Side-chain requirements of a minibinder for an archaeal PUA-like domain

A site that mixes nonpolar and charged side chains poses a chemical problem: a binder must cover the hydrophobic surface without leaving charges cut off from water or a partner. The target here was the rRNA small subunit methyltransferase F RNA-binding PUA-like domain-containing protein from Thermococci, possibly a single domain of it.

Target sequence: MSDGKGNPRNEIGKTSDAELVKRLLMENYGYAPDLIYEIRGNHQKVYAYKPCELKISDTGRRGVYFGRIESDGIRLTIEGAFLVGPKATKNVVELDDERARRYLAGESVEVDVPDGWVLLKWRSYYLGSAKAKAGRLLNYVPKERRLRIGR

Starting minibinder, 80 residues: MKKLFKGLTGREEILPIVLKAVARPLLFGSREEVVSFLKNFPGDFKKAAGDNEELKEKFENPESFSDEELKEVLKSLASA

Predicted complex (target, then binder):
């Protein structure tokens, strides 16, 4: 038996960060924006940027936290989904107001879609991406971004 | 422009969460990309502007923003 499927970043040999990220974006969502991508941290966090024409000299950080490489695809933040979603060609799931509120509140919501990574669309916006599993969305909303219910 | 997104601090509605999140990627865009985006969502940004009538008028016609005004607006939104 061969050594099986390697880590997506290593399968391609000396592929640049951009080539790996773009391949995962095409596989999962069918669109890869022409951006500069950096993989940071433990080789999983993806930051993206363009040369900034609205130069913001007071920002010390480079790029937008775009997404995270997972073992079976790429997960997008709200920022990444904003950049990918409008031209994505597959795996886009639209949430009504009620489900979008529950998802942003940290709940796992029911969806009628196959297992896999999906972009979450609410009206003309995107809420990031999530893994659909057995008819439910796993929740990836960071604690500091969660909607407060009951107001 | 004075205080911009004064009332956009809660997490009780979806719109403030998503608008604050898109401000960061917009800060790295060209002026043309930012203006084009704003032209697609004037009602949402006007709602975010609350009672700031000058800012609302600018969101009705985003080409009227100077480059410095756009930076100030997006920084304010990102940090709201």
């Amino acid at each position: 038996m061969s050594d099986g499927k390697g880590n997506p970043r290593n399968e391609i040999g000396k592929t640049s960060d951009a080539e790996l990220v773009k391949r995962l974006l095409m596989e999962n969502y069918g669109y890869a924006p022409d951006l500069i991508y950096e993989i940071r941290g433990n080789h999983q966090k993806v930051y993206a940027y363009k040369p900034c024409e609205l130069k913001i000299s007071d920002t010390g950080r480079r790029g937008v936290y775009f997404g995270r490489i997972e073992s079976d695809g790429i997960r997008l933040t709200i920022e990444g989904a904003f950049l990918v979603g409008p031209k994505a060609t597959k795996n886009v799931v639209e949430l009504d107001d009620e489900r979008a509120r529950r998802y942003l509140a940290g709940e796992s919501v029911e969806v009628d879609v196959p297992d896999g990574w999906v972009l979450l669309k609410w009206r003309s916006y995107y809420l990031g991406s999530a893994k659909a599993k057995a008819g439910r969305l796993l929740n990836y909303v960071p604690k500091e971004r969660r909607l407060r219910i009951g107001r | 422009m004075k205080k911009l997104f004064k009332g956009l601090t809660g997490r009780e509605e979806i719109l403030p969460i998503v608008l604050k999140a898109v401000a960061r990627p917009l800060l790295f865009g060209s002026r043309e990309e930012v203006v084009s985006f704003l032209k697609n969502f004037p009602g949402d940004f006007k709602k975010a502007a609350g009672d700031n009538e000058e800012l609302k008028e600018k969101f009705e016609n985003p080409e009227s923003f100077s480059d410095e005004e756009l930076k100030e607006v997006l920084k304010s939104l990102a940090s709201a």

The binder's first helix ran across the site, from target Leu104 and Trp122 past Tyr125 and Phe82 to Val64. Each step introduced one or more mutations into the best binder so far, called the reference, and was judged against it. All structures and effects came from computation, not laboratory measurement.

In step 1, Lys71Glu was predicted to weaken binding. The lysine, in the binder's fifth helix, had rested against target Lys55 and hydrogen-bonded to its backbone, whereas glutamate only grazed target Ser57. A carboxylate cannot donate a hydrogen bond, which may explain the loss. Lys71 was kept.

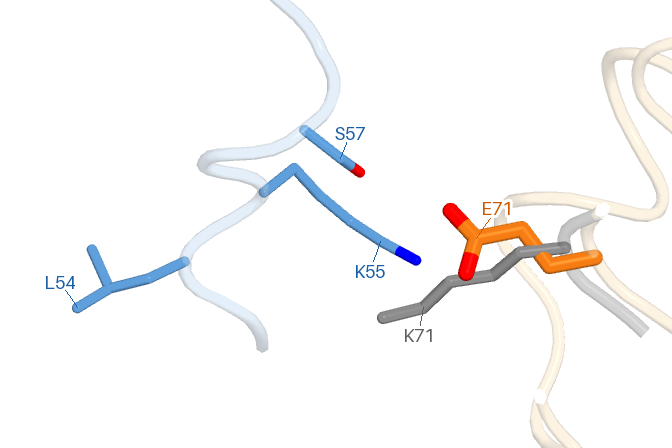
Lys71Glu beside target Leu54, Lys55 and Ser57, with the old side chain gray, the new one orange and target residues blue. In every panel, a dashed line is a polar contact in that particular model; the discussion ignores those that don't recur across predictions.

Step 2, Leu19Arg, gave a far poorer predicted binder and was discarded. This first-helix leucine had lain against target Tyr125. The mutant could not be placed reliably on the target, so its contacts were unknown, although a charged side chain plausibly disrupted a hydrophobic contact.

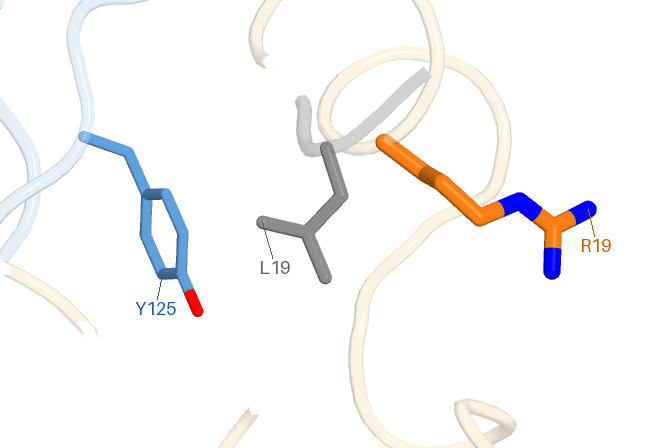
Leu19Arg shown with target Tyr125.

Step 3 paired Pro25Val with Gly29Tyr, and the modelled interaction got stronger. In the first helix, valine kept proline's contacts with target Glu79, Phe82 and Leu83. In the following loop, tyrosine reached target Leu83, where glycine had only brushed Glu53 and Leu54. Binder Ala21 and Arg24 gained packing against target Glu79, and binder Val22 against Tyr125, while binder Leu26 left Phe82. A more regular helix without proline, added surface burial by tyrosine, or both could have been responsible. The double mutant became the reference.

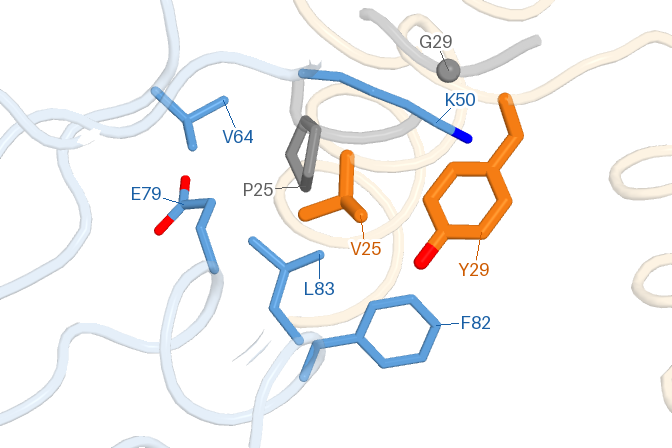
Pro25Val and Gly29Tyr among target Lys50, Val64, Glu79, Phe82 and Leu83.

For step 4, which combined Ile14Val, Ile17Trp, Ala21Leu and Phe41Ala, the predicted effect was negative. The first-helix tryptophan extended beyond target Leu147 to Ile78, Leu104 and Arg145, hydrogen-bonding to the Arg145 backbone. However, valine lost target Ala100, leucine lost Glu79, and alanine gave up the loop phenylalanine's packing against Ser124 and Tyr125. Binder Arg11 also lost hydrogen bonds to the target backbone. These losses apparently outweighed the gains, though no single mutation could be blamed, and none was retained.

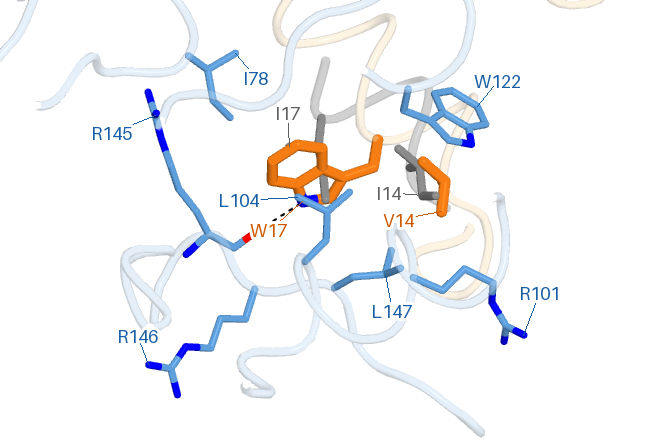
Ile14Val and Ile17Trp with target residues including Ile78, Leu104, Trp122, Arg145 and Leu147.

The Phe28Met variant of step 5 was predicted to bind more tightly and became the reference. At the end of the first helix, methionine preserved the ring's contacts with target Lys50, Gly63 and Val64 and added Tyr49. Binder Tyr29 formed a main-chain hydrogen bond with target Ile56, and binder Leu27 and Lys71 settled against target Ser57. A long, flexible nonpolar chain probably fitted here better than a rigid ring, letting the neighbouring backbone approach.

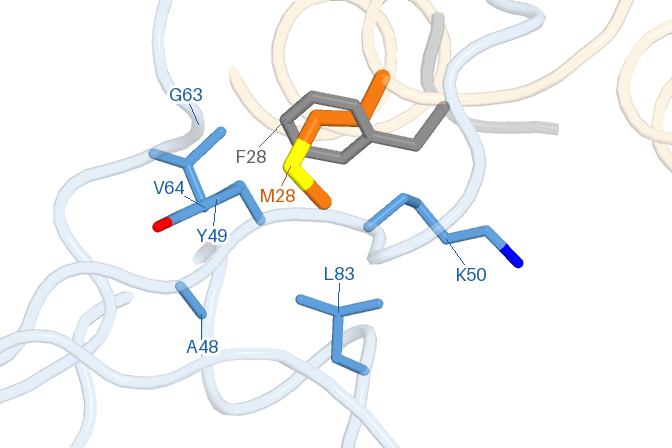
Phe28Met with target Ala48, Tyr49, Lys50, Gly63, Val64 and Leu83.

Step 6, Glu12Asp with Phe41His, left predicted binding essentially unchanged. Either acid at first-helix position 12 merely skimmed the target near Leu147 and Arg148. Histidine kept the loop's contact with target Tyr125 but not Ser124, and binder Arg11 lost its hydrogen bond to the target Arg146 backbone. The smaller ring seemed an adequate substitute, but the reference stood.

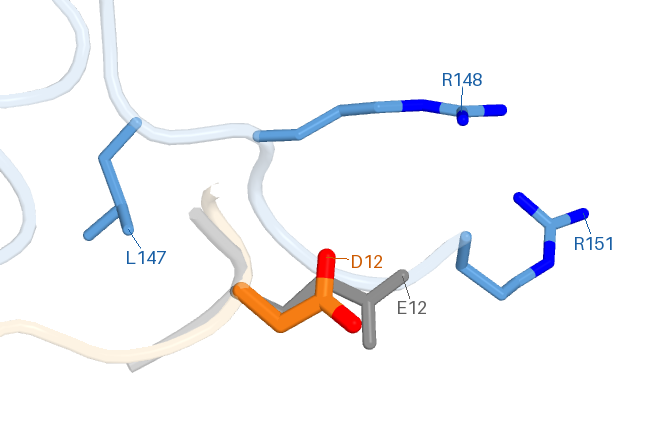
Glu12Asp near target Leu147, Arg148 and Arg151.

In step 7, Ile17Val, Ala21Leu, Tyr29Gly and Lys75Met together were predicted to weaken binding. Glycine retained the main-chain bond to target Ile56 but lost tyrosine's packing against Lys50 and Leu83, and valine drew back from target Leu147. Leucine added target Arg145, while binder position 75, in the fifth helix, remained peripheral. Reduced coverage by the shortened side chains was a plausible cause, and the set was dropped.

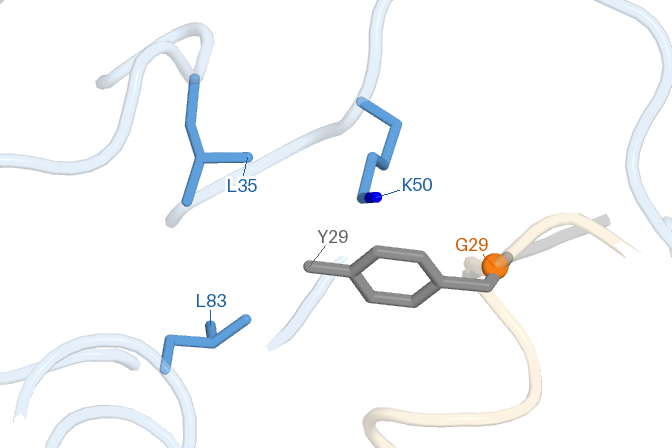
Tyr29Gly with target Leu35, Lys50 and Leu83.

Step 8 introduced Glu12Arg and Met28Val, and the modelled interaction got weaker. Valine met target Gly60 but did not reach Tyr49, Lys50, Gly63 or Val64, and the main-chain bond from binder Tyr29 to target Ile56 disappeared. Arginine, like the glutamate before it, made only glancing contacts, but brought positive charge near target Arg101 and Arg148. Short reach, repulsion or both may have contributed. Neither mutation was kept.

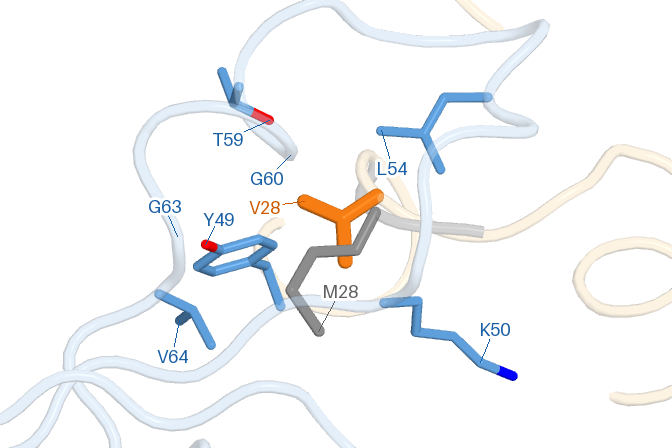
Met28Val with target residues including Tyr49, Lys50, Gly60, Gly63 and Val64.

Glu12Asp alone, in step 9, had no appreciable predicted effect and was not adopted. Aspartate stayed at the rim, near target Arg101 and Leu147. Binder Arg11 again lost its bond to the target Arg146 backbone, suggesting that neither this bond nor the length of the acid mattered much.

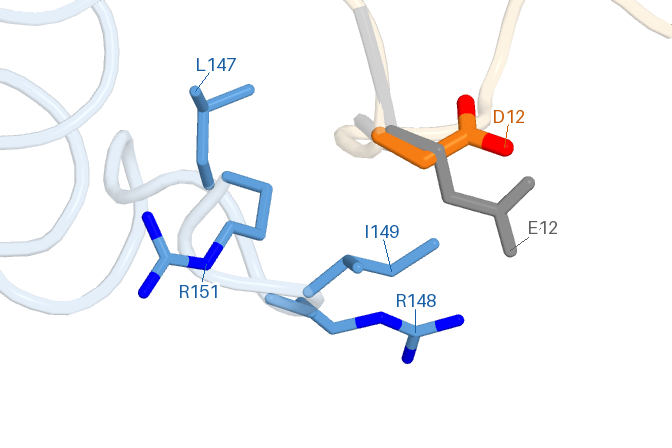
Glu12Asp beside target Leu147, Arg148, Ile149 and Arg151.

With Ala21Gly in step 10, predicted binding stayed about the same. Removing the methyl group loosened the first helix's contact with target Ile78 and Glu79, and binder Leu15 left target Trp122. The methyl group therefore appeared to contribute little. The reference kept its alanine.

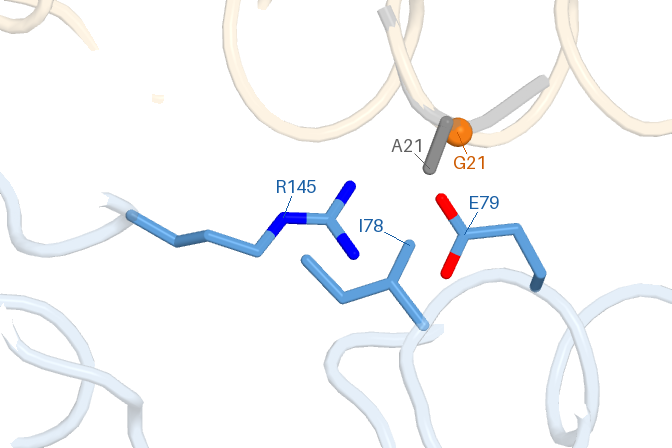
Ala21Gly with target Ile78, Glu79 and Arg145.

Step 11 combined Val25Trp and Leu74Phe in a variant that was predicted to bind more weakly. Tryptophan gained target Ala48, Val64 and Phe66 and a hydrogen bond to the Glu79 backbone, but lost Phe82. Binder Met28 came away from target Gly63 and Val64, and binder Tyr29 from Leu83, suggesting that the bulky ring crowded its neighbours. In the fifth helix, phenylalanine lost leucine's contact with target Ile56, so either mutation could have been costly. Both were rejected.

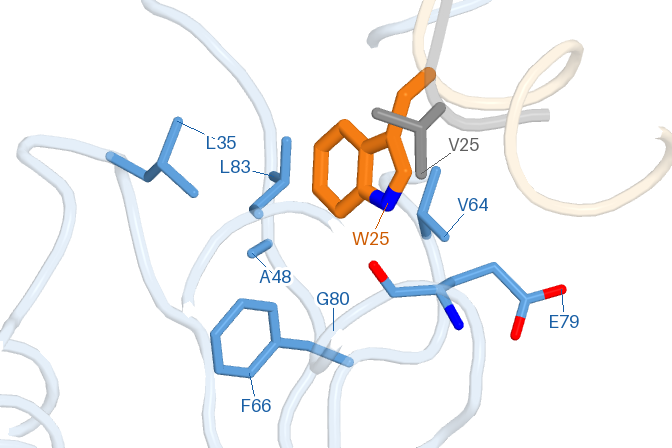
Val25Trp with target residues including Ala48, Val64, Phe66, Glu79 and Leu83.

In step 12, Glu12Asp, Glu13Ser, Phe41His and Asn61Asp were jointly predicted to strengthen binding, and all entered the reference. Neither aspartate held a lasting target contact, the first-helix serine grazed target Arg101 and Leu147 as glutamate had, and histidine kept Tyr125 but not Ser124. Binder Ile17 gained target Leu104. Binder Arg11 traded hydrogen bonds with the backbone of target Glu144, Arg146 and Arg148 for packing against Asp97, close to the like charge of Arg123. These contacts did not clearly explain the gain. Since Glu12Asp with Phe41His had been neutral, Glu13Ser or the loop mutation Asn61Asp was probably involved, perhaps only in combination with the others.

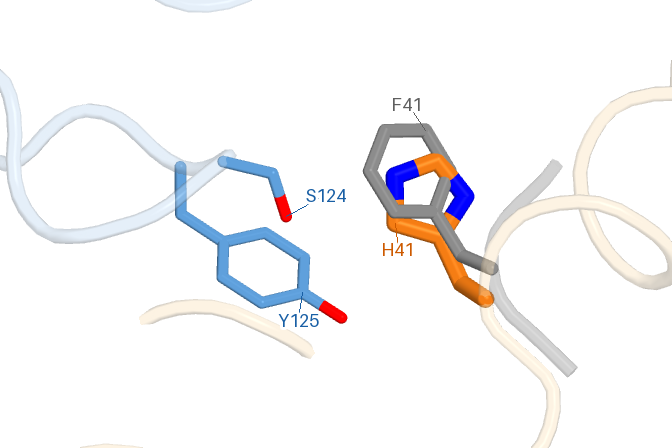
Phe41His beside target Ser124 and Tyr125.

Step 13, Lys46Ile, yielded a poorer predicted binder and was set aside. Neither side chain at this third-helix position engaged the target consistently, yet binder Arg11 left target Asp97 and binder Leu15 left Trp122. The effect was presumably indirect.

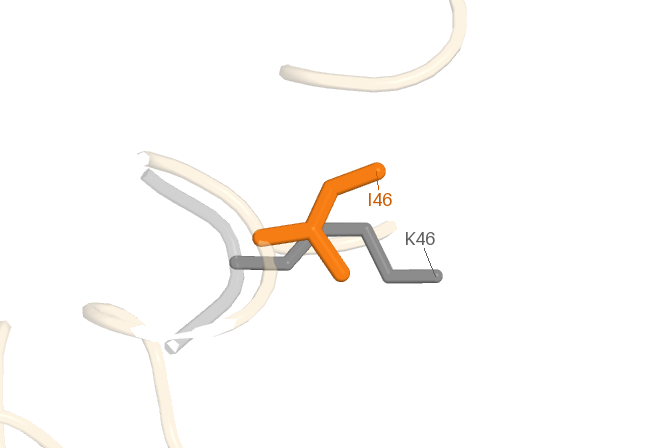
Lys46Ile, with no target residue near enough to be drawn.

The predicted effect of Ser30Val with Ser76Asp, in step 14, was negative. The loop valine lay against target Leu54 just as serine had, and binder position 76, in the fifth helix, had no stable target contact either way. Farther off, binder Arg11 returned from target Asp97 to its earlier backbone partners, and binder Ile17 lost target Leu104. The local contacts offered no explanation, and both serines stayed.

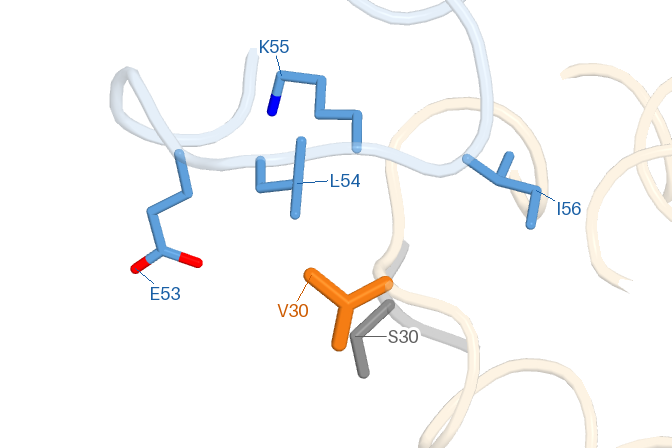
Ser30Val with target Glu53, Leu54, Lys55 and Ile56.

Step 15, Asp67Asn, made little difference to predicted binding and was not carried forward. The fifth-helix aspartate had no persistent target contact, and asparagine only brushed target Ile56. Charge at this outlying position appeared unimportant.

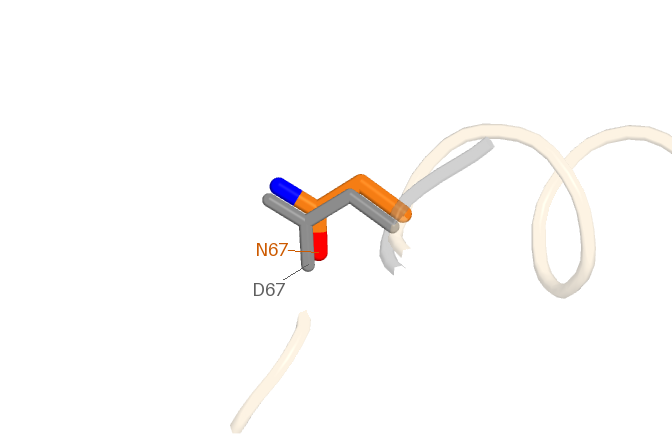
Asp67Asn, with no target residue within drawing range.

In step 16, Thr9Ser with Ser30Val was predicted to weaken binding, and the reference was retained. Binder loop position 9 made no steady contact with either side chain, while valine loosened the contact that serine had made with target Leu54. Binder Arg11 moved from target Asp97 toward Glu144, Arg145 and Arg146, and binder Leu15 lost target Trp122. Both variants containing Ser30Val had thus fared worse, hinting that a branched side chain suited this loop poorly, although it was never tested alone.

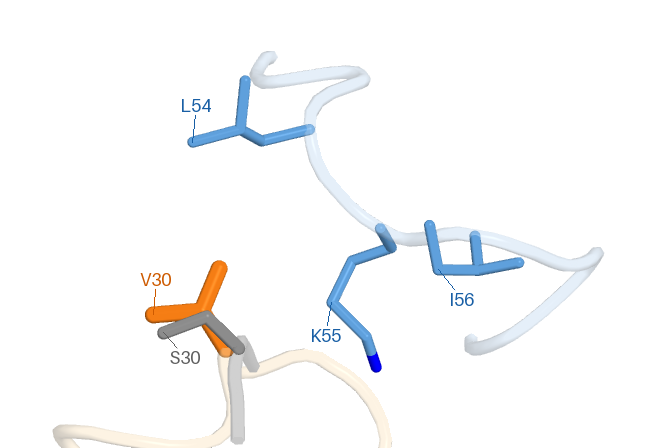
Ser30Val near target Leu54, Lys55 and Ile56.

The best design overall came from step 12 and carried Glu12Asp, Glu13Ser, Pro25Val, Phe28Met, Gly29Tyr, Phe41His and Asn61Asp. It was a far better predicted binder than the starting design, and its interface was modelled with confidence.

Final sequence: MKKLFKGLTGRDSILPIVLKAVARVLLMYSREEVVSFLKNHPGDFKKAAGDNEELKEKFEDPESFSDEELKEVLKSLASA

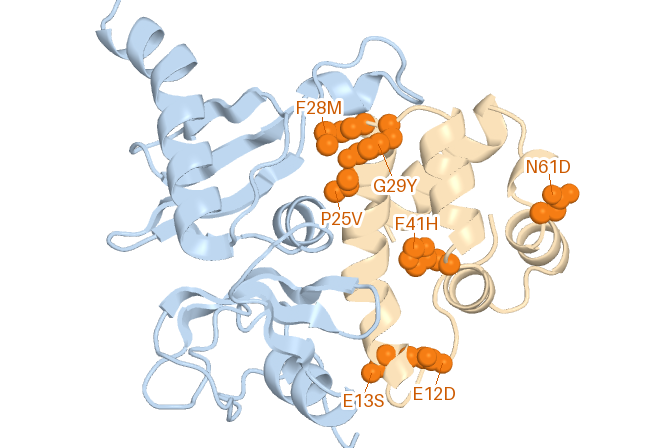
The final complex, with the target pale blue, the binder pale orange and side chains that differ from the start as orange spheres.

Taken together, the predictions favored a binder whose first helix presented a long nonpolar face. Binder Ile14, Leu15 and Ile17 covered the region of target Leu104 and Trp122, and binder Val18, Leu19 and Val22 gathered around target Tyr125. That tyrosine also met a ring at binder position 41, either phenylalanine or histidine, and hydrogen-bonded to binder Asp44. Binder Phe37 helped cover target Phe82, and binder Arg24 formed a salt bridge with target Glu79.

At the end of that helix, the favored binder residues were a compact valine at 25 against target Phe82 and Leu83, a flexible methionine at 28 against target Tyr49 and Val64, and a tyrosine at 29 covering target Lys50 and Leu83, with its backbone bonded to Ile56. Of these, only methionine's benefit was isolated. The predictions disfavored arginine at binder position 19 most strongly, and also glutamate at 71 and isoleucine at 46. With less certainty, because other mutations accompanied them, they argued against a bulky ring at 25, valine at 30, and trimming positions 28, 29 or 41 to small side chains.